# Designing a nanobody against COP9 subunit 4

The target is rat COP9 signalosome subunit 4, possibly just one domain of the protein. The site is a helical surface that mixes charged and polar side chains, and the binder is a 113-residue nanobody. All structures and outcomes here are computed predictions, not assay results.

Target sequence: MAAAVRQDLAQLMNSSGSHKDLAGKYRQILEKAIQLSGTEQLEALKAFVEAMVNENVSLVISRQLLTDFCTHLPNLPDSTAKEVYHFTLEKVQPRVISFEEQVASIRQRLASIYEKEEDWRNAAQVLVGIPLETGQKYSKHCT

Starting nanobody: EVQLVESGGGVVQPGGSLRLSCVASRIDSSGFRAAWYRQTPGNQRDWLATIYPDDNKVYADSVKGRFTVSRDNAKNTVYLQMNSLRPEDTALYYCRDYINNYWGQGTLVTVSS

This is the structural model for those sequences.
Amino acid sequence: MAAAVRQDLAQLMNSSGSHKDLAGKYRQILEKAIQLSGTEQLEALKAFVEAMVNENVSLVISRQLLTDFCTHLPNLPDSTAKEVYHFTLEKVQPRVISFEEQVASIRQRLASIYEKEEDWRNAAQVLVGIPLETGQKYSKHCT
Amino acid sequence: EVQLVESGGGVVQPGGSLRLSCVASRIDSSGFRAAWYRQTPGNQRDWLATIYPDDNKVYADSVKGRFTVSRDNAKNTVYLQMNSLRPEDTALYYCRDYINNYWGQGTLVTVSS
């Protein structure tokens, strides 16, 4: 249930431990969120993104987990993936410099969804702001 | 393109053990990222365990303590060691490459007296 995922995230954000131990626990929560479906899955994934951009979570962990997160999204229905990608771009905005690699990868993946739909305007718009070199590099990291 | 082949399934009594293997034909230089799932007829595939490129291992609560995921990168192989098997573990077991979203064909495990 999405509520259980949200509760697990809140508890984990207040706990301490090595980066390896904490990353493993966040990864388990991510896998649980991915196993949900429909509205519950969407709500759980949004909660996960909100946790990863929270200042109480180490940037080392946040970057790793958002990278892991992006590897799961191609396995979701495109409509769910688009909504999650847009939500993530919105939530990282206050700290976008800290997440440049993840943002570039998300923009490229989102553009690919719009290209598949032949929505060339939105495909072009989501790529705005991606440095040419970073875009190529981050595409590989998320894939 | 990655091809995944699962093996090691079979019939075992409750309380027994099996080791499943998943051999990948190619792995990117970034490492092997694999997960194990299982499926019973009429149901969705259930996630069991994932091994990440940094060797971090995570498990579903239903199998934690009984199943262990591991890998041998020299052989492009991921393993699932299953101990203390129960009748409810009877299923078709799949290996999955998370990066490229490839699935194997599955290997059948039957736990029955």

Numbering runs sequentially along each chain, without an antibody scheme. Every replacement is in the nanobody, and each trial is compared with the reference, the best design so far.

## Trial 1: Gly31 to Leu, Phe32 to Met

Problem: What follows from replacing Gly31 with Leu and Phe32 with Met in CDR1?

Solution: Predicted binding is essentially unchanged. Neither position touches the target steadily before or after, which probably explains the tolerance. The starting design remains the reference.

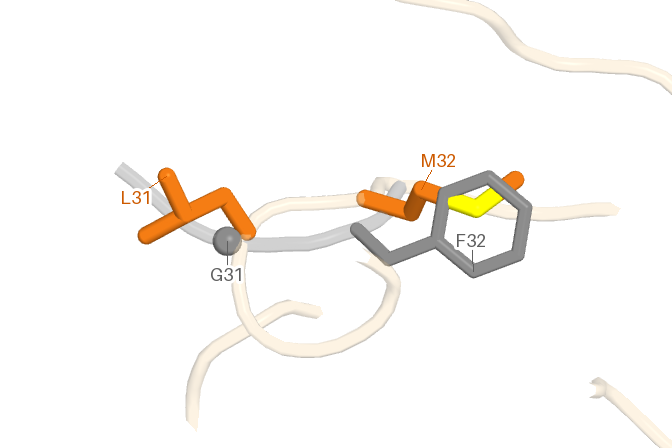
Gly31 to Leu and Phe32 to Met, with old side chains gray and new ones orange; target residues, blue in other close-ups, are too distant to draw. Here and below, any dashes link polar atoms that lie close in one sampled model; the text goes by what most predictions agree on, which may be fewer bonds.

## Trial 2: Thr50 to Gly, Tyr52 to Phe

Problem: How does CDR2 respond to Thr50 to Gly and Tyr52 to Phe?

Solution: Predicted affinity falls sharply, and no reliable pose emerges. Both original residues hydrogen-bond to target Glu31, and Tyr52 also rests against target Arg27 and Asp68. Removing both hydroxyls may leave the glutamate short of partners.

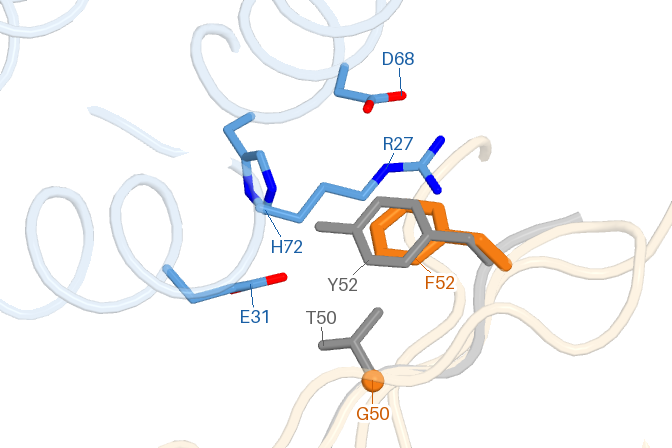
Thr50 to Gly and Tyr52 to Phe, overlaid on the reference pose beside target Arg27, Glu31, Asp68 and His72.

## Trial 3: Val58 to Asn, Arg96 to Thr

Problem: What do Val58 to Asn in CDR2 and Arg96 to Thr in CDR3 do?

Solution: Predicted binding is much weaker, with the binder's placement uncertain. In the reference, Val58 lies against target Gly24 and Gln28, and Arg96 against target Asn75. A polar residue at 58 or a shorter one at 96 could spoil that packing.

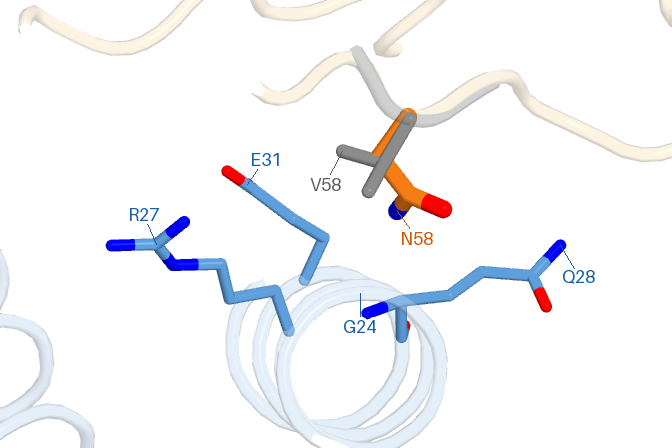
Val58 to Asn, overlaid on the reference pose near target Gly24, Arg27, Gln28 and Glu31.

## Trial 4: Arg33 to Leu, Tyr59 to Asn

Problem: How does the design fare with Arg33 to Leu in CDR1 and Tyr59 to Asn in CDR2?

Solution: It comes out far behind in the prediction, without a dependable pose. Leucine cannot reproduce Arg33's hydrogen bond to target Thr71. Tyr59 bonds to target Gln28 through its backbone, so any effect there may be indirect.

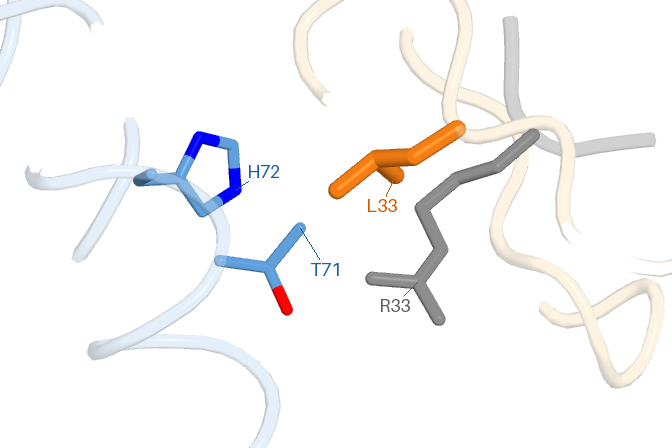
Arg33 to Leu near target Thr71 and His72.

## Trial 5: Asn56 to Gln, Tyr98 to Ile

Problem: What results from Asn56 to Gln in CDR2 and Tyr98 to Ile in CDR3?

Solution: Predicted binding is improved. Gln56 keeps the hydrogen bond to target Arg27 and, being longer, also reaches the backbone of target Lys20 and lies against Gly24. Ile98 gives up tyrosine's contacts with target Glu31 but still touches His72, and its backbone bonds to target Asn75. Binder Arg33 gains packing against target Thr71. Either replacement may be responsible, and both enter the reference.

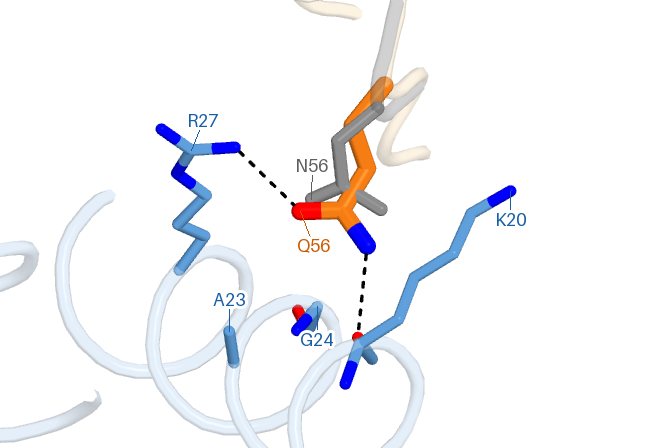
Asn56 to Gln beside target Lys20, Ala23, Gly24 and Arg27.

## Trial 6: Arg33 to Ser, Asn101 to Tyr

Problem: What happens with Arg33 to Ser and, in CDR3, Asn101 to Tyr?

Solution: Predicted binding is greatly reduced, and the pose is unresolved. In the reference, Arg33 forms a salt bridge with target Asp68, bonds to its backbone and touches Thr71. Serine is probably too short for this, while tyrosine may crowd the spot where Asn101 meets target Asn75.

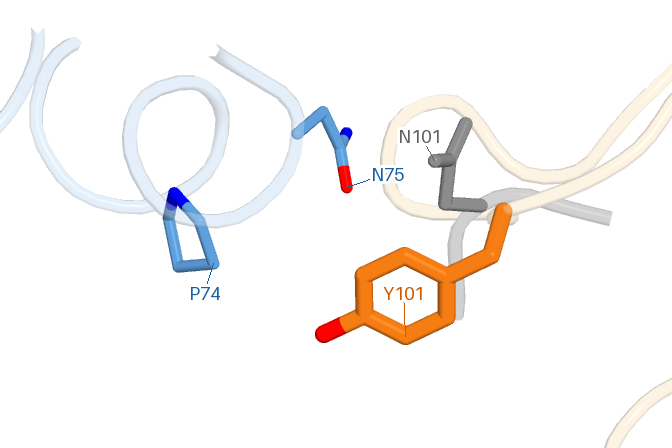
Asn101 to Tyr, overlaid on the reference pose near target Pro74 and Asn75.

## Trial 7: Asp54 to Tyr

Problem: What is the effect of Asp54 to Tyr in CDR2?

Solution: Predicted affinity falls steeply, leaving no trustworthy pose. Asp54 forms a salt bridge with target Arg27, and a bulky, neutral ring seems a poor substitute for that compact charge.

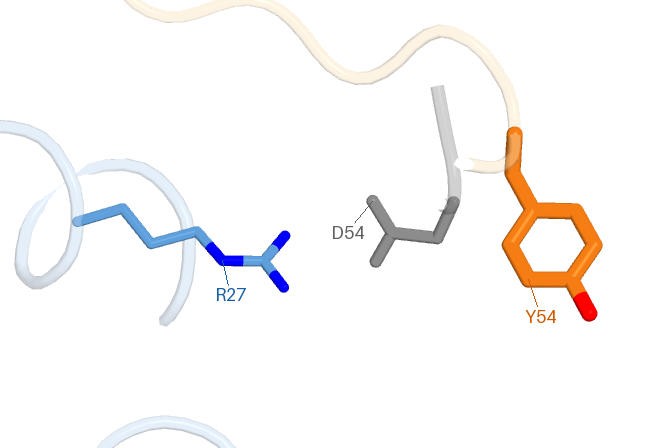
Asp54 to Tyr, overlaid on the reference pose beside target Arg27.

## Trial 8: Tyr52 to Lys, Tyr59 to Gly

Problem: Where do Tyr52 to Lys and Tyr59 to Gly leave the design?

Solution: It lands far behind in the prediction, with no settled placement. Lysine removes the ring lying against target Arg27 and Asp68 and puts a positive charge near that arginine. Glycine may also loosen the binder backbone that bonds to target Gln28.

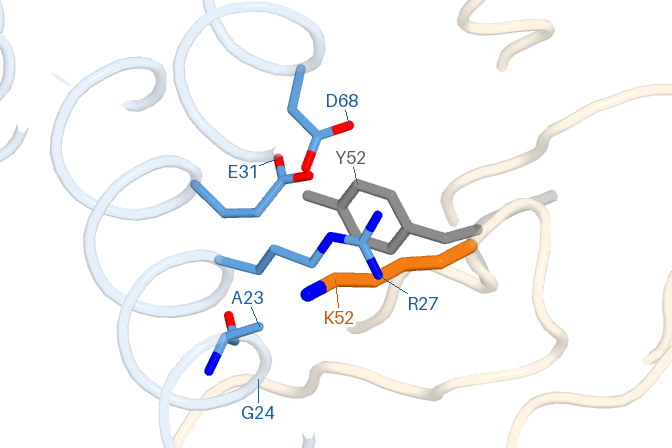
Tyr52 to Lys, overlaid on the reference pose near target Arg27, Glu31 and Asp68.

## Trial 9: Asp54 to Glu

Problem: What does Asp54 to Glu do?

Solution: Predicted binding is much weaker. Glu54 keeps the salt bridge to target Arg27 and adds a hydrogen bond to Gln64, but binder Arg33 loses its bond to the backbone of target Asp68. The extra length may shift the fit, although these contacts hardly explain so large a drop.

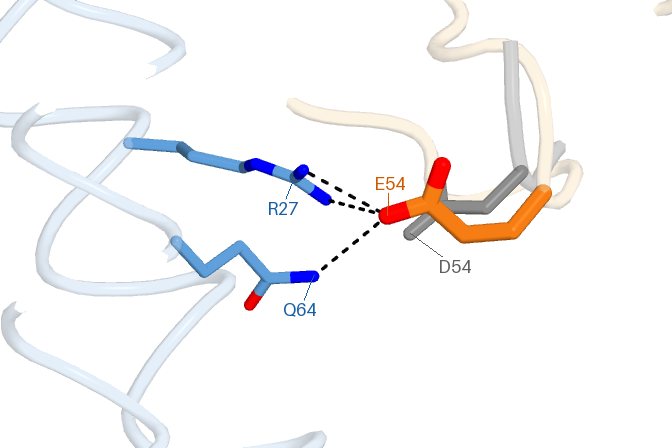
Asp54 to Glu with target Arg27 and Gln64.

## Trial 10: Arg96 to Lys

Problem: How does Arg96 to Lys compare with the reference?

Solution: Predicted binding is about the same. Both long, positive side chains only graze target Asn75, so little seems to depend on which is present. The reference keeps arginine.

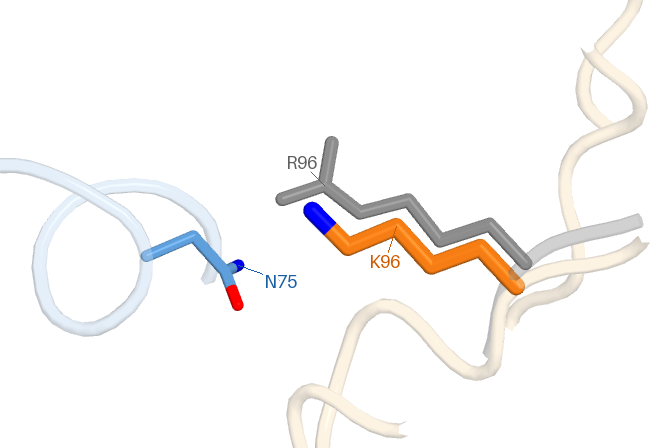
Arg96 to Lys near target Asn75.

## Trial 11: Arg33 to Leu, Tyr52 to Phe

Problem: What comes of combining Arg33 to Leu with Tyr52 to Phe?

Solution: Predicted affinity falls a long way, and the binder adopts a different pose. Leu33 now touches target Leu127 and Val128, while Phe52 meets target Ala104, Arg107 and Leu127. Losing the polar groups that engage target Asp68 and Glu31 plausibly lets it drift to this more hydrophobic patch.

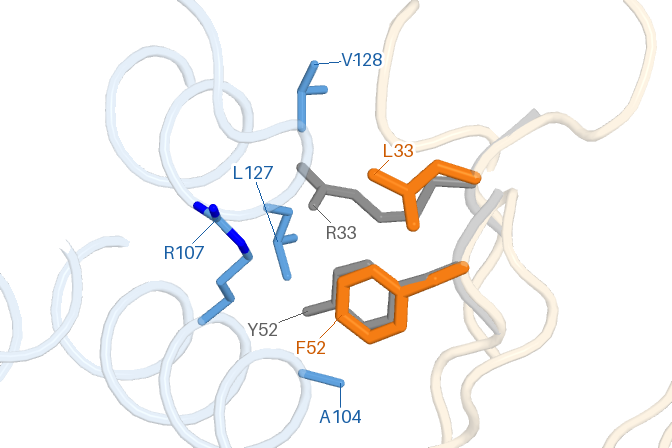
Arg33 to Leu and Tyr52 to Phe, with the old binder overlaid on the variant's pose near target Ala104, Arg107, Leu127 and Val128.

## Trial 12: Gln56 to Asp

Problem: What is the result of Gln56 to Asp?

Solution: Predicted binding is strongly reduced. Asp56 gains a salt bridge to target Arg27 but loses the contacts with Lys20 and Gly24. Binder Val58 also leaves target Gly24, and binder Arg33 trades packing on target Thr71 for a bond to His72. A second acid beside Arg27 apparently cannot replace glutamine's reach and hydrogen-donating amide.

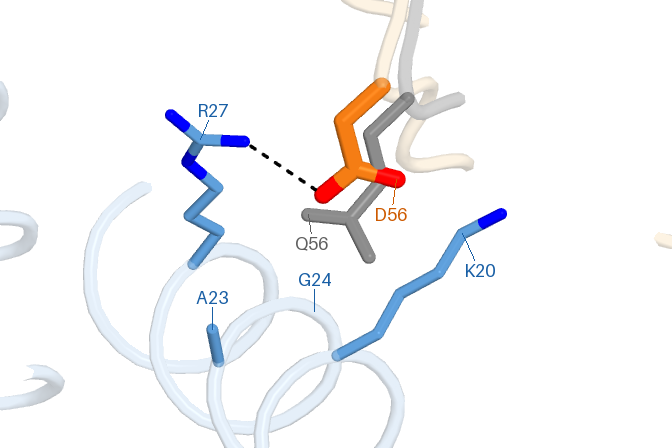
Gln56 to Asp beside target Lys20, Ala23, Gly24 and Arg27.

## Trial 13: Gly31 to Leu, Arg33 to Tyr

Problem: How does CDR1 respond to Gly31 to Leu with Arg33 to Tyr?

Solution: The variant comes out ahead in the prediction. Tyr33 gives up the salt bridge but hydrogen-bonds to target Asp68 and lies against both Asp68 and Thr71. Elsewhere, binder Val58 loses target Gly24, and binder Asp61 loses its salt bridge to target Lys32. Leu31 makes no steady contact, so tyrosine is the likelier cause, though it is not tested alone. Both replacements join the reference.

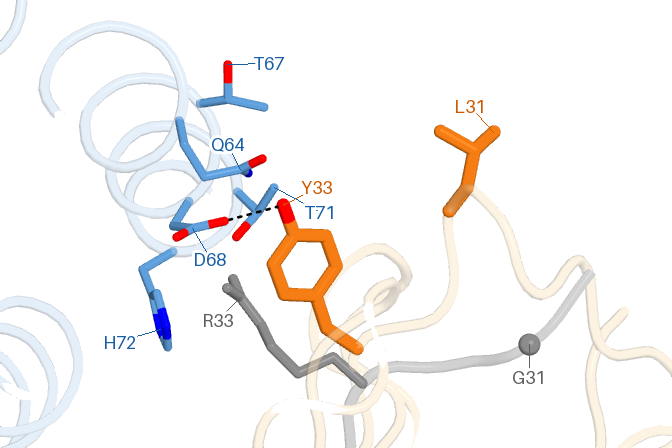
Gly31 to Leu and Arg33 to Tyr, with target Asp68, Thr71 and their neighbors.

## Trial 14: Tyr52 to Phe, Arg96 to Lys

Problem: What follows from Tyr52 to Phe together with Arg96 to Lys?

Solution: Predicted binding is far weaker, and no convincing pose is found. Lys96, near target Asn75, is tolerated alone in trial 10, albeit in an earlier reference. Suspicion therefore falls on the lost Tyr52 hydroxyl and its bond to target Glu31.

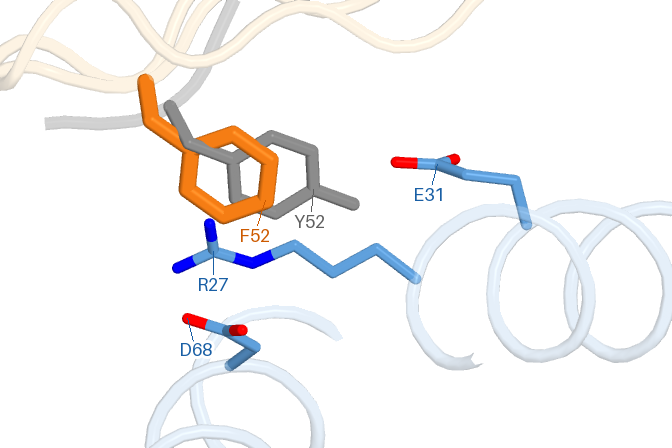
Tyr52 to Phe, overlaid on the reference pose near target Arg27, Glu31 and Asp68.

## Trial 15: Asp54 to Glu, Gln56 to Glu

Problem: What happens when Asp54 and Gln56 both become Glu?

Solution: Predicted affinity falls heavily, with the pose in doubt. Glu54 alone is already costly in trial 9. Glu56 matches glutamine's length but cannot donate hydrogen bonds to the backbone of target Lys20 and Gly24, which may add to the loss.

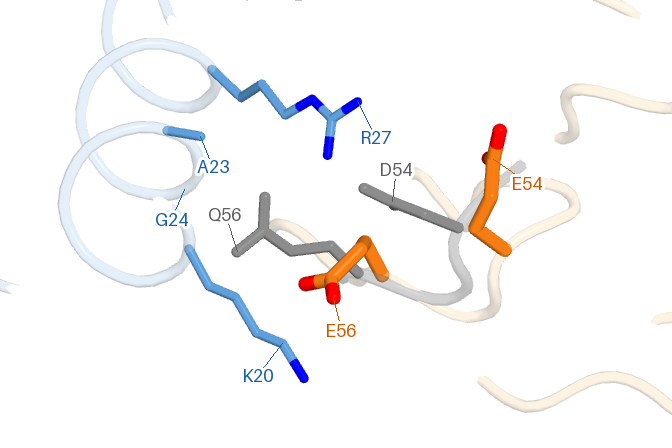
Asp54 to Glu and Gln56 to Glu, overlaid on the reference pose near target Lys20, Gly24 and Arg27.

## Trial 16: Tyr59 to Glu

Problem: How does the design fare with Tyr59 to Glu?

Solution: Predicted binding is reduced. Position 59 loses its backbone hydrogen bond to target Gln28 and has no steady contact left. The tyrosine ring may help hold that backbone in place.

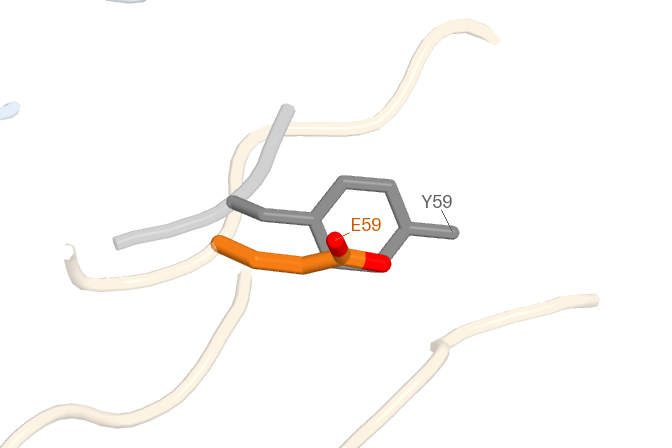
Tyr59 to Glu, with no target residue near enough to draw.

## Trial 17: Ile99 to Thr

Problem: What does Ile99 to Thr in CDR3 do?

Solution: Predicted binding is stronger. Ile99 rests against target Thr71, whereas the smaller, more polar Thr99 only brushes it. The contacts do not explain the gain. This variant becomes the reference.

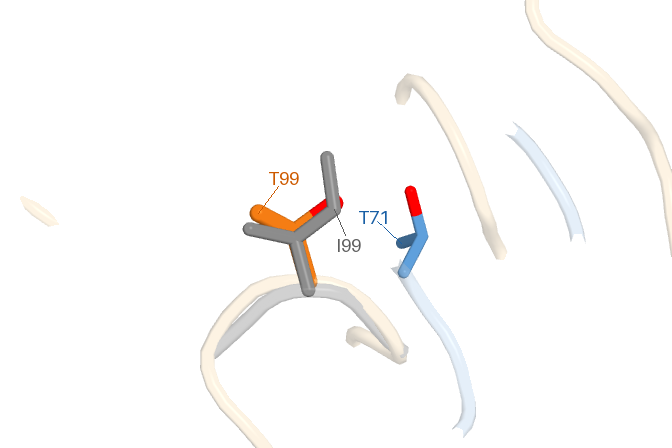
Ile99 to Thr near target Thr71.

## What the predictions favor

The best design carries Gly31 to Leu, Arg33 to Tyr, Asn56 to Gln, Tyr98 to Ile and Ile99 to Thr. Its predicted binding is much stronger than the starting design's, and its interface is modelled with confidence.

Final nanobody: EVQLVESGGGVVQPGGSLRLSCVASRIDSSLFYAAWYRQTPGNQRDWLATIYPDDQKVYADSVKGRFTVSRDNAKNTVYLQMNSLRPEDTALYYCRDITNNYWGQGTLVTVSS

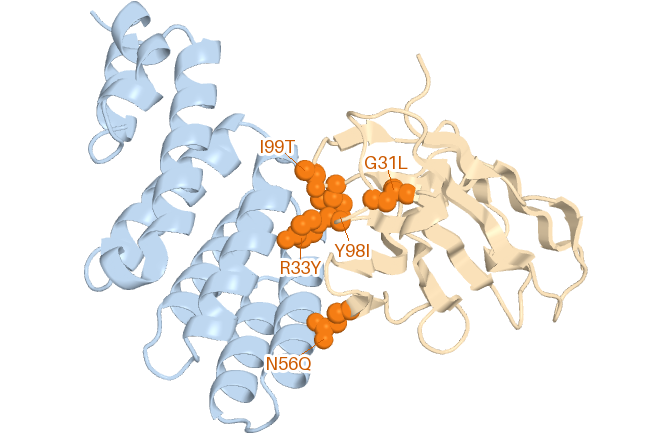
The final complex, with the target pale blue, the binder pale orange and side chains that differ from the start as orange spheres.

The predictions favor a closely fitted polar CDR2. Binder Thr50 and Tyr52 offer hydroxyls to target Glu31, Asp54 offers a short acid to target Arg27, and Gln56 offers a long, neutral amide to target Arg27 and the backbone of Lys20 and Gly24. Binder Val58 and framework Trp47 supply nonpolar packing around target Glu31, while Tyr59's backbone bonds to target Gln28.

On the neighboring helix, the favored design has a ring with a hydroxyl at binder position 33, facing target Asp68 and Thr71. Binder Ile98 packs against target His72 and, with Arg96 and Asn101, contacts target Asn75. Threonine is preferred to isoleucine at binder position 99.

The predictions argue against lengthening Asp54 or putting acids at binder positions 56 and 59. They also disfavor removing Tyr52's hydroxyl or putting Leu or Ser at 33, though those replacements are tested only in pairs.